# Designing a minibinder for a Microviridae nonstructural protein

The target is a nonstructural protein from Microviridae sp., or possibly one domain of it.

Target sequence: MQKSVYAVYDCKAQIFGNPFFALNDGVALRDFSTAATDPASTISQHPVDFSLFKIGMYDDFKGQLMPLEANINLGLASQFTQGELNVS

Starting binder: PSFEEAVDRELDREARRYAESDVADVVDVYLDKLREWARRAVAAGDPGAYERLLERNLSEYERAQRRHPSAPLAAYIEILRRLLEAVRRYRAQ

Backbone model:
Amino acid sequence: MQKSVYAVYDCKAQIFGNPFFALNDGVALRDFSTAATDPASTISQHPVDFSLFKIGMYDDFKGQLMPLEANINLGLASQFTQGELNVS
Amino acid sequence: PSFEEAVDRELDREARRYAESDVADVVDVYLDKLREWARRAVAAGDPGAYERLLERNLSEYERAQRRHPSAPLAAYIEILRRLLEAVRRYRAQ
């Protein structure tokens, strides 16, 4: 089975966090949105600094990691925060 | 139709537009959140707040797309542009 590999990018530190697996991009993004809204998470405290990237695939039959040709930005944490609705 | 119904109709169009694309599952997550924010704006009696939320999201994503272009970000930007246009039309009536 192939699993997609993801990592959260911290644009202030300019570093990716530990990679993690998800079944597909939608699942990964939904999990990221949960972290972005969890007040215990670092992501929720500075959501403009964090983005979710797809970075590779993992083949569990061959035990092989396969990097993508380029990392794919899937979304920003600030999109999912419980930020106040703006009033003008 | 109501503001919420008008937004839902536009988001249904977006869901159909991307349904067979490589970004469909990511787009579905984007649209779910846009529906949630529309419901909150209606509950607050403030559809103008929804319009401003869309403008902020669009600005943030346009910056992110310039920095690291990707198909998912491009899709969300186009969704936001069309949705913002629809919201503005609704509110101008």

All structures and binding effects here are inferred by computation, not observed in experiments.

## 1. K33R, A49P, L53F

Binder K33 rests on target F80, while binder L53 packs against target L85 and A49 grazes it. What happens when all three grow?

The modelled interaction gets weaker, so the starting binder remains the working design. R33 adds a hydrogen bond to the target F80 backbone, and P49 and F53 pack on target L85. Elsewhere, binder Y30 loses target L29 and L74, and binder Y76 picks up L74. The added bulk may shift the whole fit.

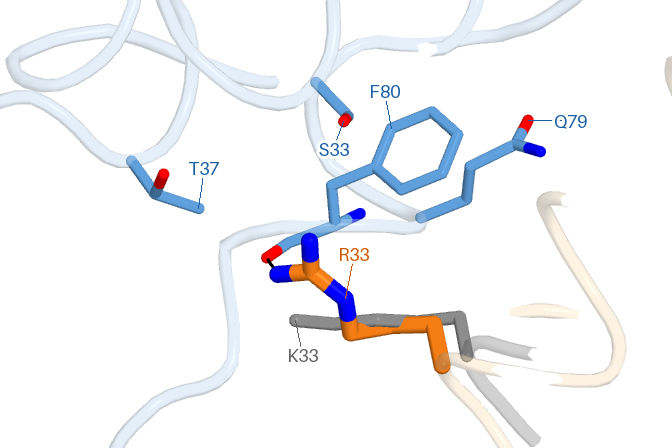
K33R near target Q79 and F80, with the old side chain gray, the new one orange and target residues blue. In every panel, a dashed line is a polar contact in that particular model; some don't hold up in repeat predictions, and the text doesn't count them.

## 2. E36W, E60R, P72M

Binder E36 has no steady partner, E60 hydrogen-bonds to target S78, and P72 sits against target I72 and L74. How do three larger side chains fare?

The mutant comes out far behind in the prediction, with no reliable binding pose. Reversing the charge beside target S78 or losing the rigid proline could each be responsible.

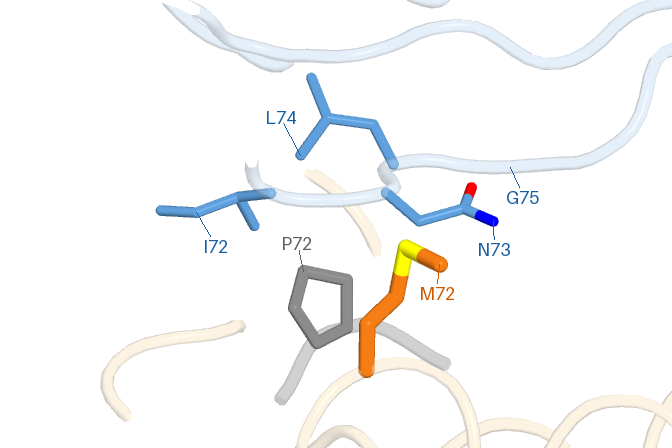
P72M beside target I72, N73 and L74.

## 3. W37D, R40M, N57F

Binder W37 covers target T81, Q82 and L85, R40 hydrogen-bonds to target Q82, and N57 brushes target Q79. What comes of removing one aromatic ring and adding another?

The change is predicted to be beneficial, and this mutant becomes the working design. D37 and M40 both lie against target L85, F57 packs on target Q79, and binder K33 gains a hydrogen bond to that glutamine's backbone. Better nonpolar packing around L85 and Q79 may explain the gain, though no single mutation can claim it.

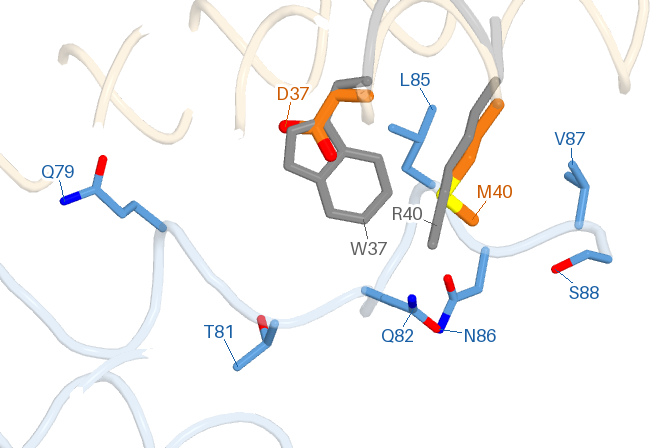
W37D and R40M near target T81, Q82 and L85.

## 4. D25S, Y30V, S70Y

Binder D25 hydrogen-bonds to the target G26 backbone, close to the like charge of target D25. Binder Y30 touches target L29 and Q79 and bonds to the L74 backbone, while binder S70 bonds to the target N73 backbone. Where does replacing these polar groups lead?

It is computed to be strongly unfavorable, and no dependable pose emerges. Tyrosine may be too large for serine's place, and valine offers no side-chain hydrogen bond.

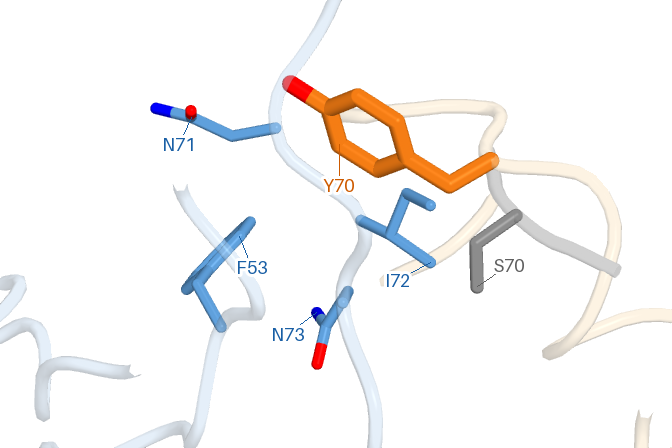
S70Y, laid onto the earlier design's pose, near target F53 and N73.

## 5. V26H, M40N, Y76A

Binder V26 packs on target D25 and L29, M40 on target L85, and Y76 both touches and hydrogen-bonds to target Q79. What does this rearrangement do?

The modelled interaction gets much weaker. H26 hydrogen-bonds to target D25 and N40 to target Q82, but A76 has no steady contact and binder V29 leaves target G26. New hydrogen bonds on an exposed surface compete with water, and these probably cannot repay the lost packing.

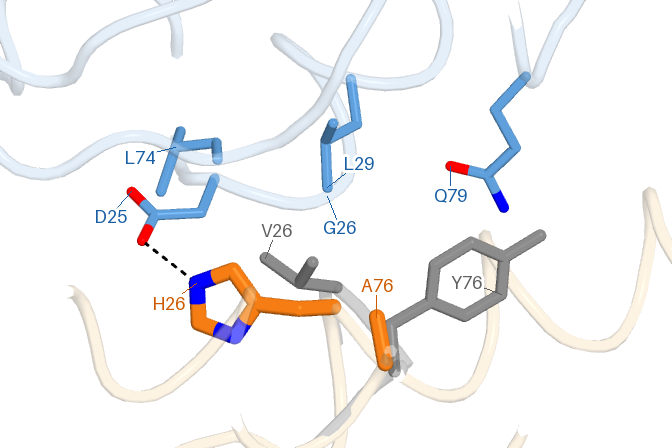
V26H and Y76A with target D25, L29 and Q79.

## 6. V26Y, R56L, E60K

Binder V26 lies against target D25 and L29, R56 forms a salt bridge with target E84, and E60 bonds to target S78. How does the interface take a ring and two charge changes?

The prediction puts this mutant far behind and cannot place it confidently. Tyrosine may crowd valine's site, leucine cannot form a salt bridge, and lysine cannot accept a hydrogen bond as glutamate does.

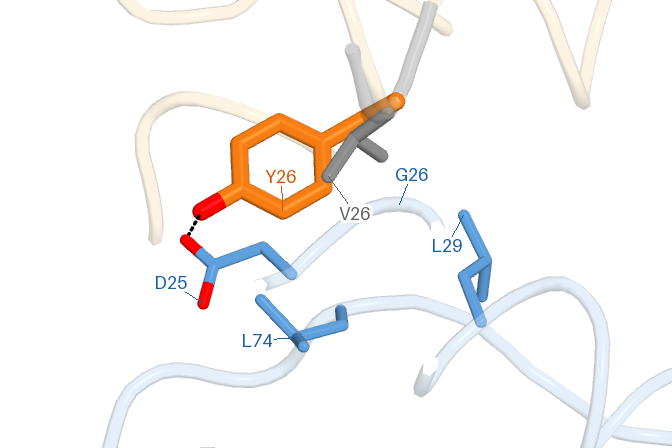
V26Y beside target D25, L29 and L74.

## 7. D37N, R56V, L73R

Binder D37 touches target L85, R56 pairs with target E84, and L73 packs on target N73 and L74. What if the charges are redistributed?

The mutations are predicted to be highly deleterious, leaving no trustworthy pose. Likely costs are the missing polar reach at binder position 56 and a long, charged chain in leucine's place.

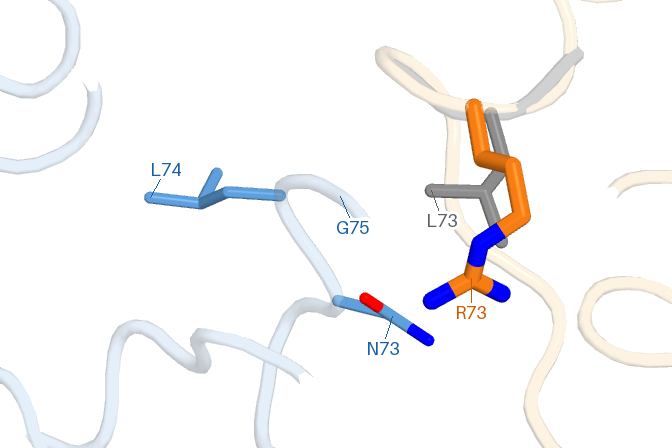
L73R, laid onto the earlier design's pose, against target N73, L74 and G75.

## 8. Y30S, Y61A, L73I

Binder Y30 contacts target L29, L74 and Q79. Binder Y61 packs on target G75, L76 and Q79, with hydrogen bonds to the last two, and binder L73 lies on target N73 and L74. What follows from trimming both tyrosines and reshaping the leucine?

The modelled interaction gets stronger, making this mutant the working design. S30 hydrogen-bonds to target Q79, A61 just grazes target L76, and I73 packs on target N73 and G75. Binder V26 now reaches target L74 and binder R56 bonds to target T81, although binder Y76 loses its hydrogen bond to Q79.

Smaller side chains may let the helices settle closer, with serine supplying a hydroxyl that the earlier valine lacked. The credit belongs to the three mutations together.

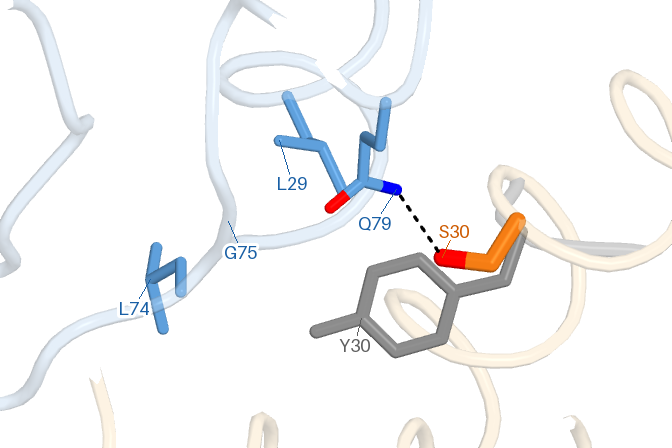
Y30S among target L29, L74 and Q79.

## 9. D25P, A43K, R56K

Binder D25 now only skims target N24 and G26, A43 has no steady partner, and R56 bonds to target T81. How much do these positions matter?

The effect is predicted to be neutral, and the working design stays. P25 skims target G26, K43 finds no partner, and K56 lightly touches target S78 and T81. The bond to T81 seems dispensable, at least when a long, positive side chain remains.

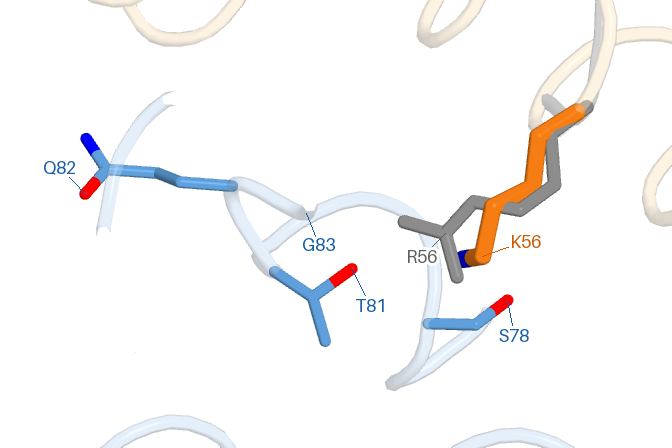
R56K near target S78 and T81.

## 10. E4R, E14Q, D46N

Binder E4, E14 and D46 make no steady target contact. What does removing their negative charges do?

The mutant falls far behind in the prediction. The new residues make no steady contact either, while binder F57 gains target S78 and binder K33 loses its bond to the target Q79 backbone. These small shifts do not explain so large a drop.

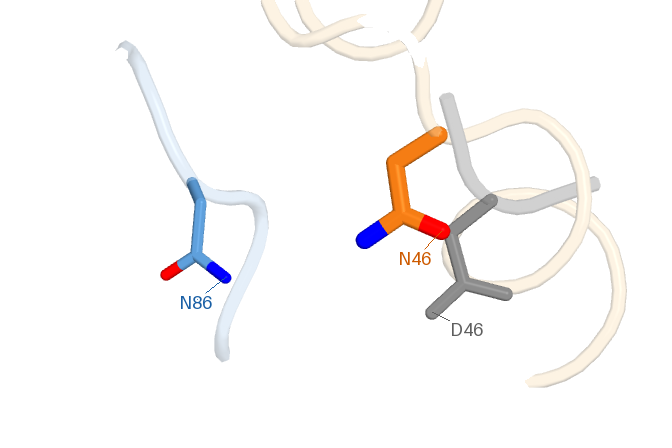
D46N near target N86.

## 11. D22E, D46N, S59R

Binder D22, D46 and S59 likewise lack steady partners. How does this combination compare?

It is computed to be unfavorable. E22 and R59 stay unengaged, N46 hydrogen-bonds to the target V87 backbone, and binder A49 packs on target L85. Binder V26, however, loses target L74. Contacts near the target's chain end may be worth less than that nonpolar packing.

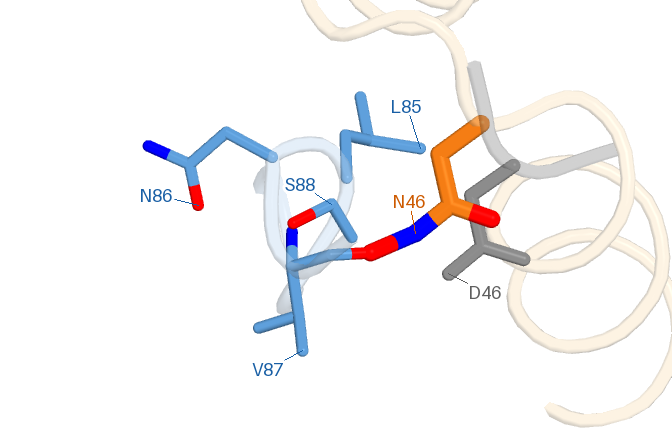
D46N with target L85, N86 and V87.

## 12. E36D, E60R, I73W

Binder E36 brushes target Q82, E60 bonds to target S78, and I73 packs on target N73 and G75. What happens when the first shrinks and the others grow?

This is predicted to be severely deleterious, and the pose becomes uncertain. Tryptophan may not fit against the target backbone at G75, and arginine cannot stand in for glutamate as a hydrogen-bond acceptor.

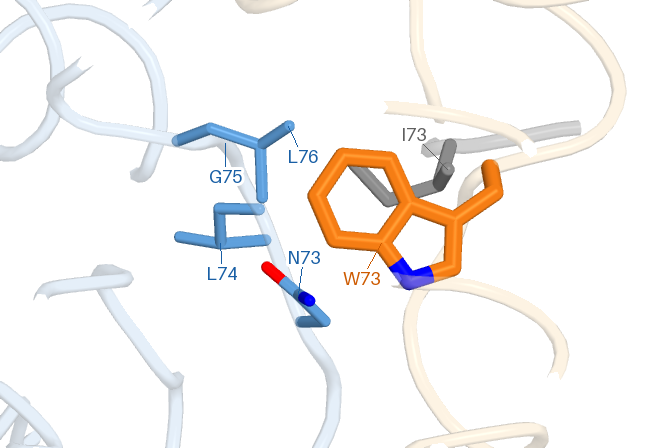
I73W, laid onto the earlier design's pose, beside target N73 and G75.

## 13. E4R, A49G, S59R

Binder E4 and S59 have no steady contacts, and A49 grazes target E84 and L85. What do two arginines and a glycine bring?

The modelled interaction gets far weaker. Neither arginine engages the target, and G49 merely brushes target N86, so contacts offer little explanation. Both mutants carrying E4R fall far behind, hinting at an effect on the binder's charge or fold.

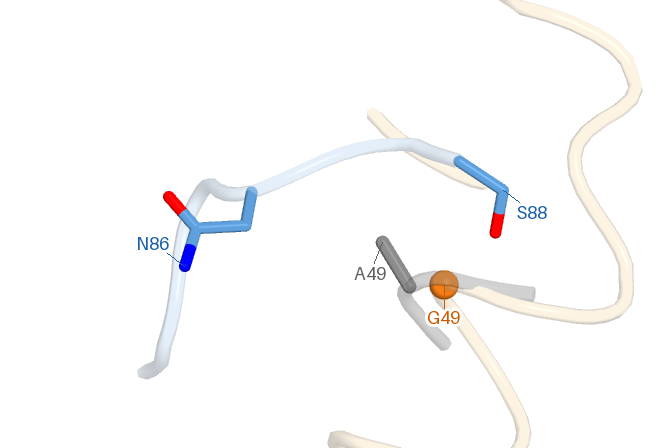
A49G near target N86 and S88, with the old binder laid onto the new pose.

## 14. D8L, A49G, A86V

Binder D8 and A86 lack steady partners, and A49 lightly touches target E84 and L85. How does the same glycine behave in different company?

The mutant comes out about level in the prediction and is not kept. L8 and V86 remain unengaged, G49 grazes target L85, and binder D37 loses that leucine. Glycine is apparently tolerable here, which shifts suspicion for the previous result toward the arginines.

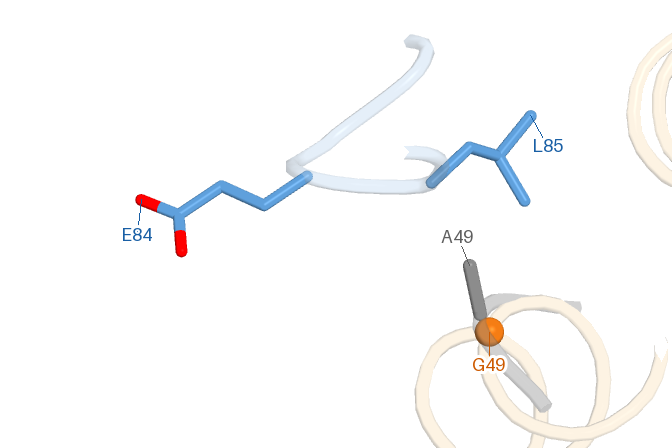
A49G near target E84 and L85.

## 15. L53Y, S70N, I73Y

Binder L53 packs on target Q82 and L85, S70 bonds to the target N73 backbone, and I73 lies on target N73 and G75. What do larger, hydrogen-bonding side chains do here?

They are computed to be very unfavorable, with no convincing pose. Crowding is plausible, since every mutant that enlarges one of these positions falls behind, though always alongside other mutations.

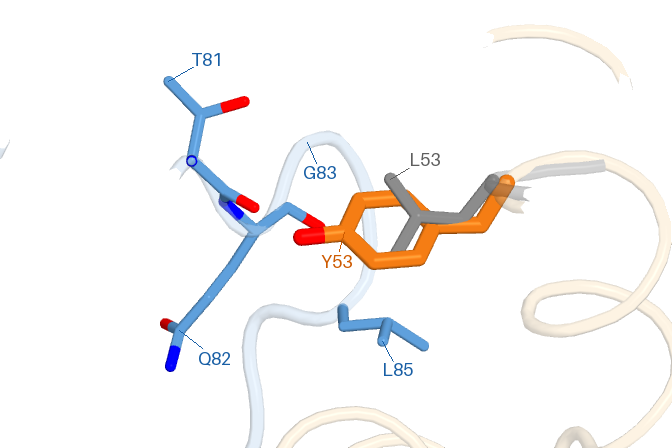
L53Y, laid onto the earlier design's pose, near target Q82 and L85.

## 16. A41R, R52G, I73Y

Binder A41 grazes target L85, R52 forms a salt bridge with target E84, and I73 contacts target N73 and G75. What results from moving an arginine and adding a ring?

The mutant ends up far behind in the prediction, without a settled pose. Glycine removes the salt bridge and may loosen its helix, while tyrosine may again crowd the site at G75.

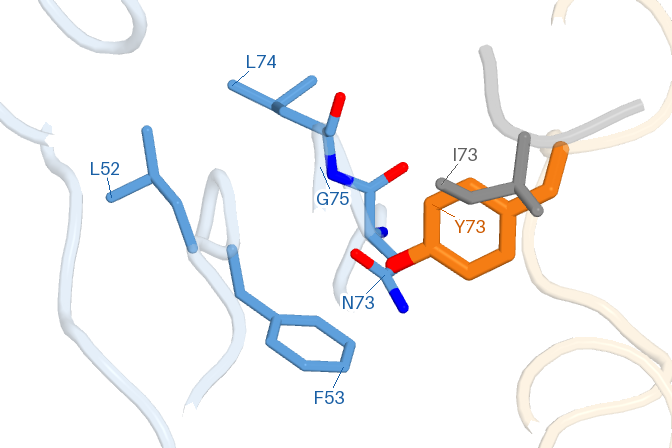
I73Y, laid onto the earlier design's pose, near target N73, L74 and G75.

## 17. V26L, F57I, Y76F

Binder V26 packs on target D25, L29 and L74, while F57 and Y76 both rest on target Q79. What is the effect of three hydrophobic substitutions?

They are predicted to be strongly deleterious, and no clear pose is found. Shape may matter as much as hydrophobicity: leucine reaches farther than valine, and isoleucine offers Q79 no flat ring. Losing the tyrosine hydroxyl could also contribute.

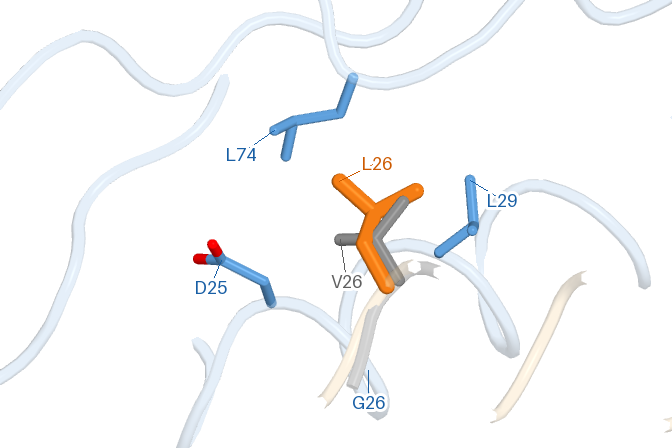
V26L among target D25, L29 and L74.

## 18. R56A, E60Q, A64L

Binder R56 bonds to target T81, E60 to target S78, and A64 packs on target L76. What happens with both charges removed and the alanine enlarged?

The modelled interaction gets much weaker, and the binder cannot be placed reliably. Glutamine is a poorer hydrogen-bond acceptor than glutamate, alanine lacks arginine's reach, and leucine may crowd target L76. Any of these could account for the drop.

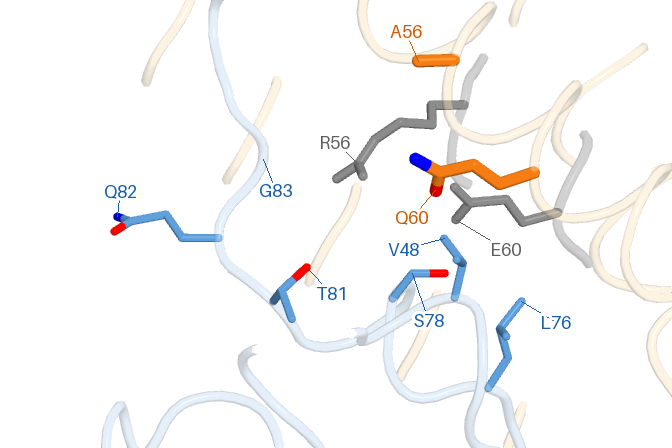
E60Q and R56A near target L76, S78 and T81.

## What this target wants from a binder

The best design is mutant 8, carrying Y30S, W37D, R40M, N57F, Y61A and L73I. It comes out far ahead of the start in the prediction, with a confidently modelled interface.

Final binder: PSFEEAVDRELDREARRYAESDVADVVDVSLDKLREDARMAVAAGDPGAYERLLERFLSEAERAQRRHPSAPIAAYIEILRRLLEAVRRYRAQ

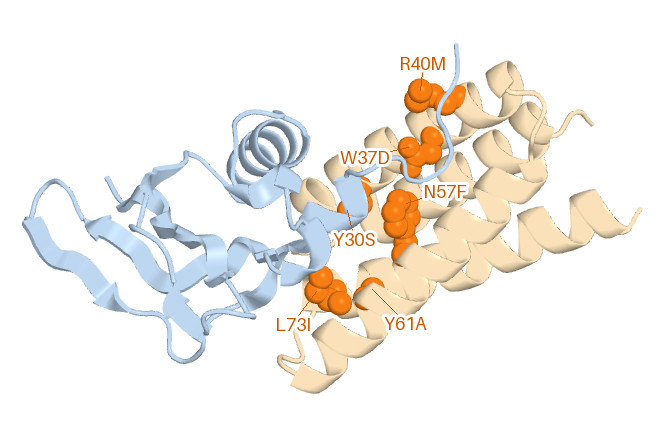
The whole final complex, with the target pale blue, the binder pale orange and side chains that differ from the start as orange spheres.

The predictions favor compact nonpolar side chains at the close-fitting sites: binder V26 and V29 against target L29, P72 and I73 along target I72 to G75, and A64 on target L76. Binder L53, D37 and M40 cover target Q82 and L85. Around target Q79, they favor rings at binder positions 57 and 76, a small hydroxyl at 30, and alanine at nearby 61.

The favored polar contacts are binder S70 to the target N73 backbone, E60 to target S78, K33 to the target Q79 and T81 backbone, and R52 to target E84. Binder position 56 appears to want a long, positive side chain.

The predictions discourage extra bulk at binder positions 26, 53, 70 and 73, replacing E60 or Y76, and adding arginines at 4 or 59. They also discourage trading packing for peripheral hydrogen bonds. Because mutations were always tested in groups, each of these preferences remains an inference.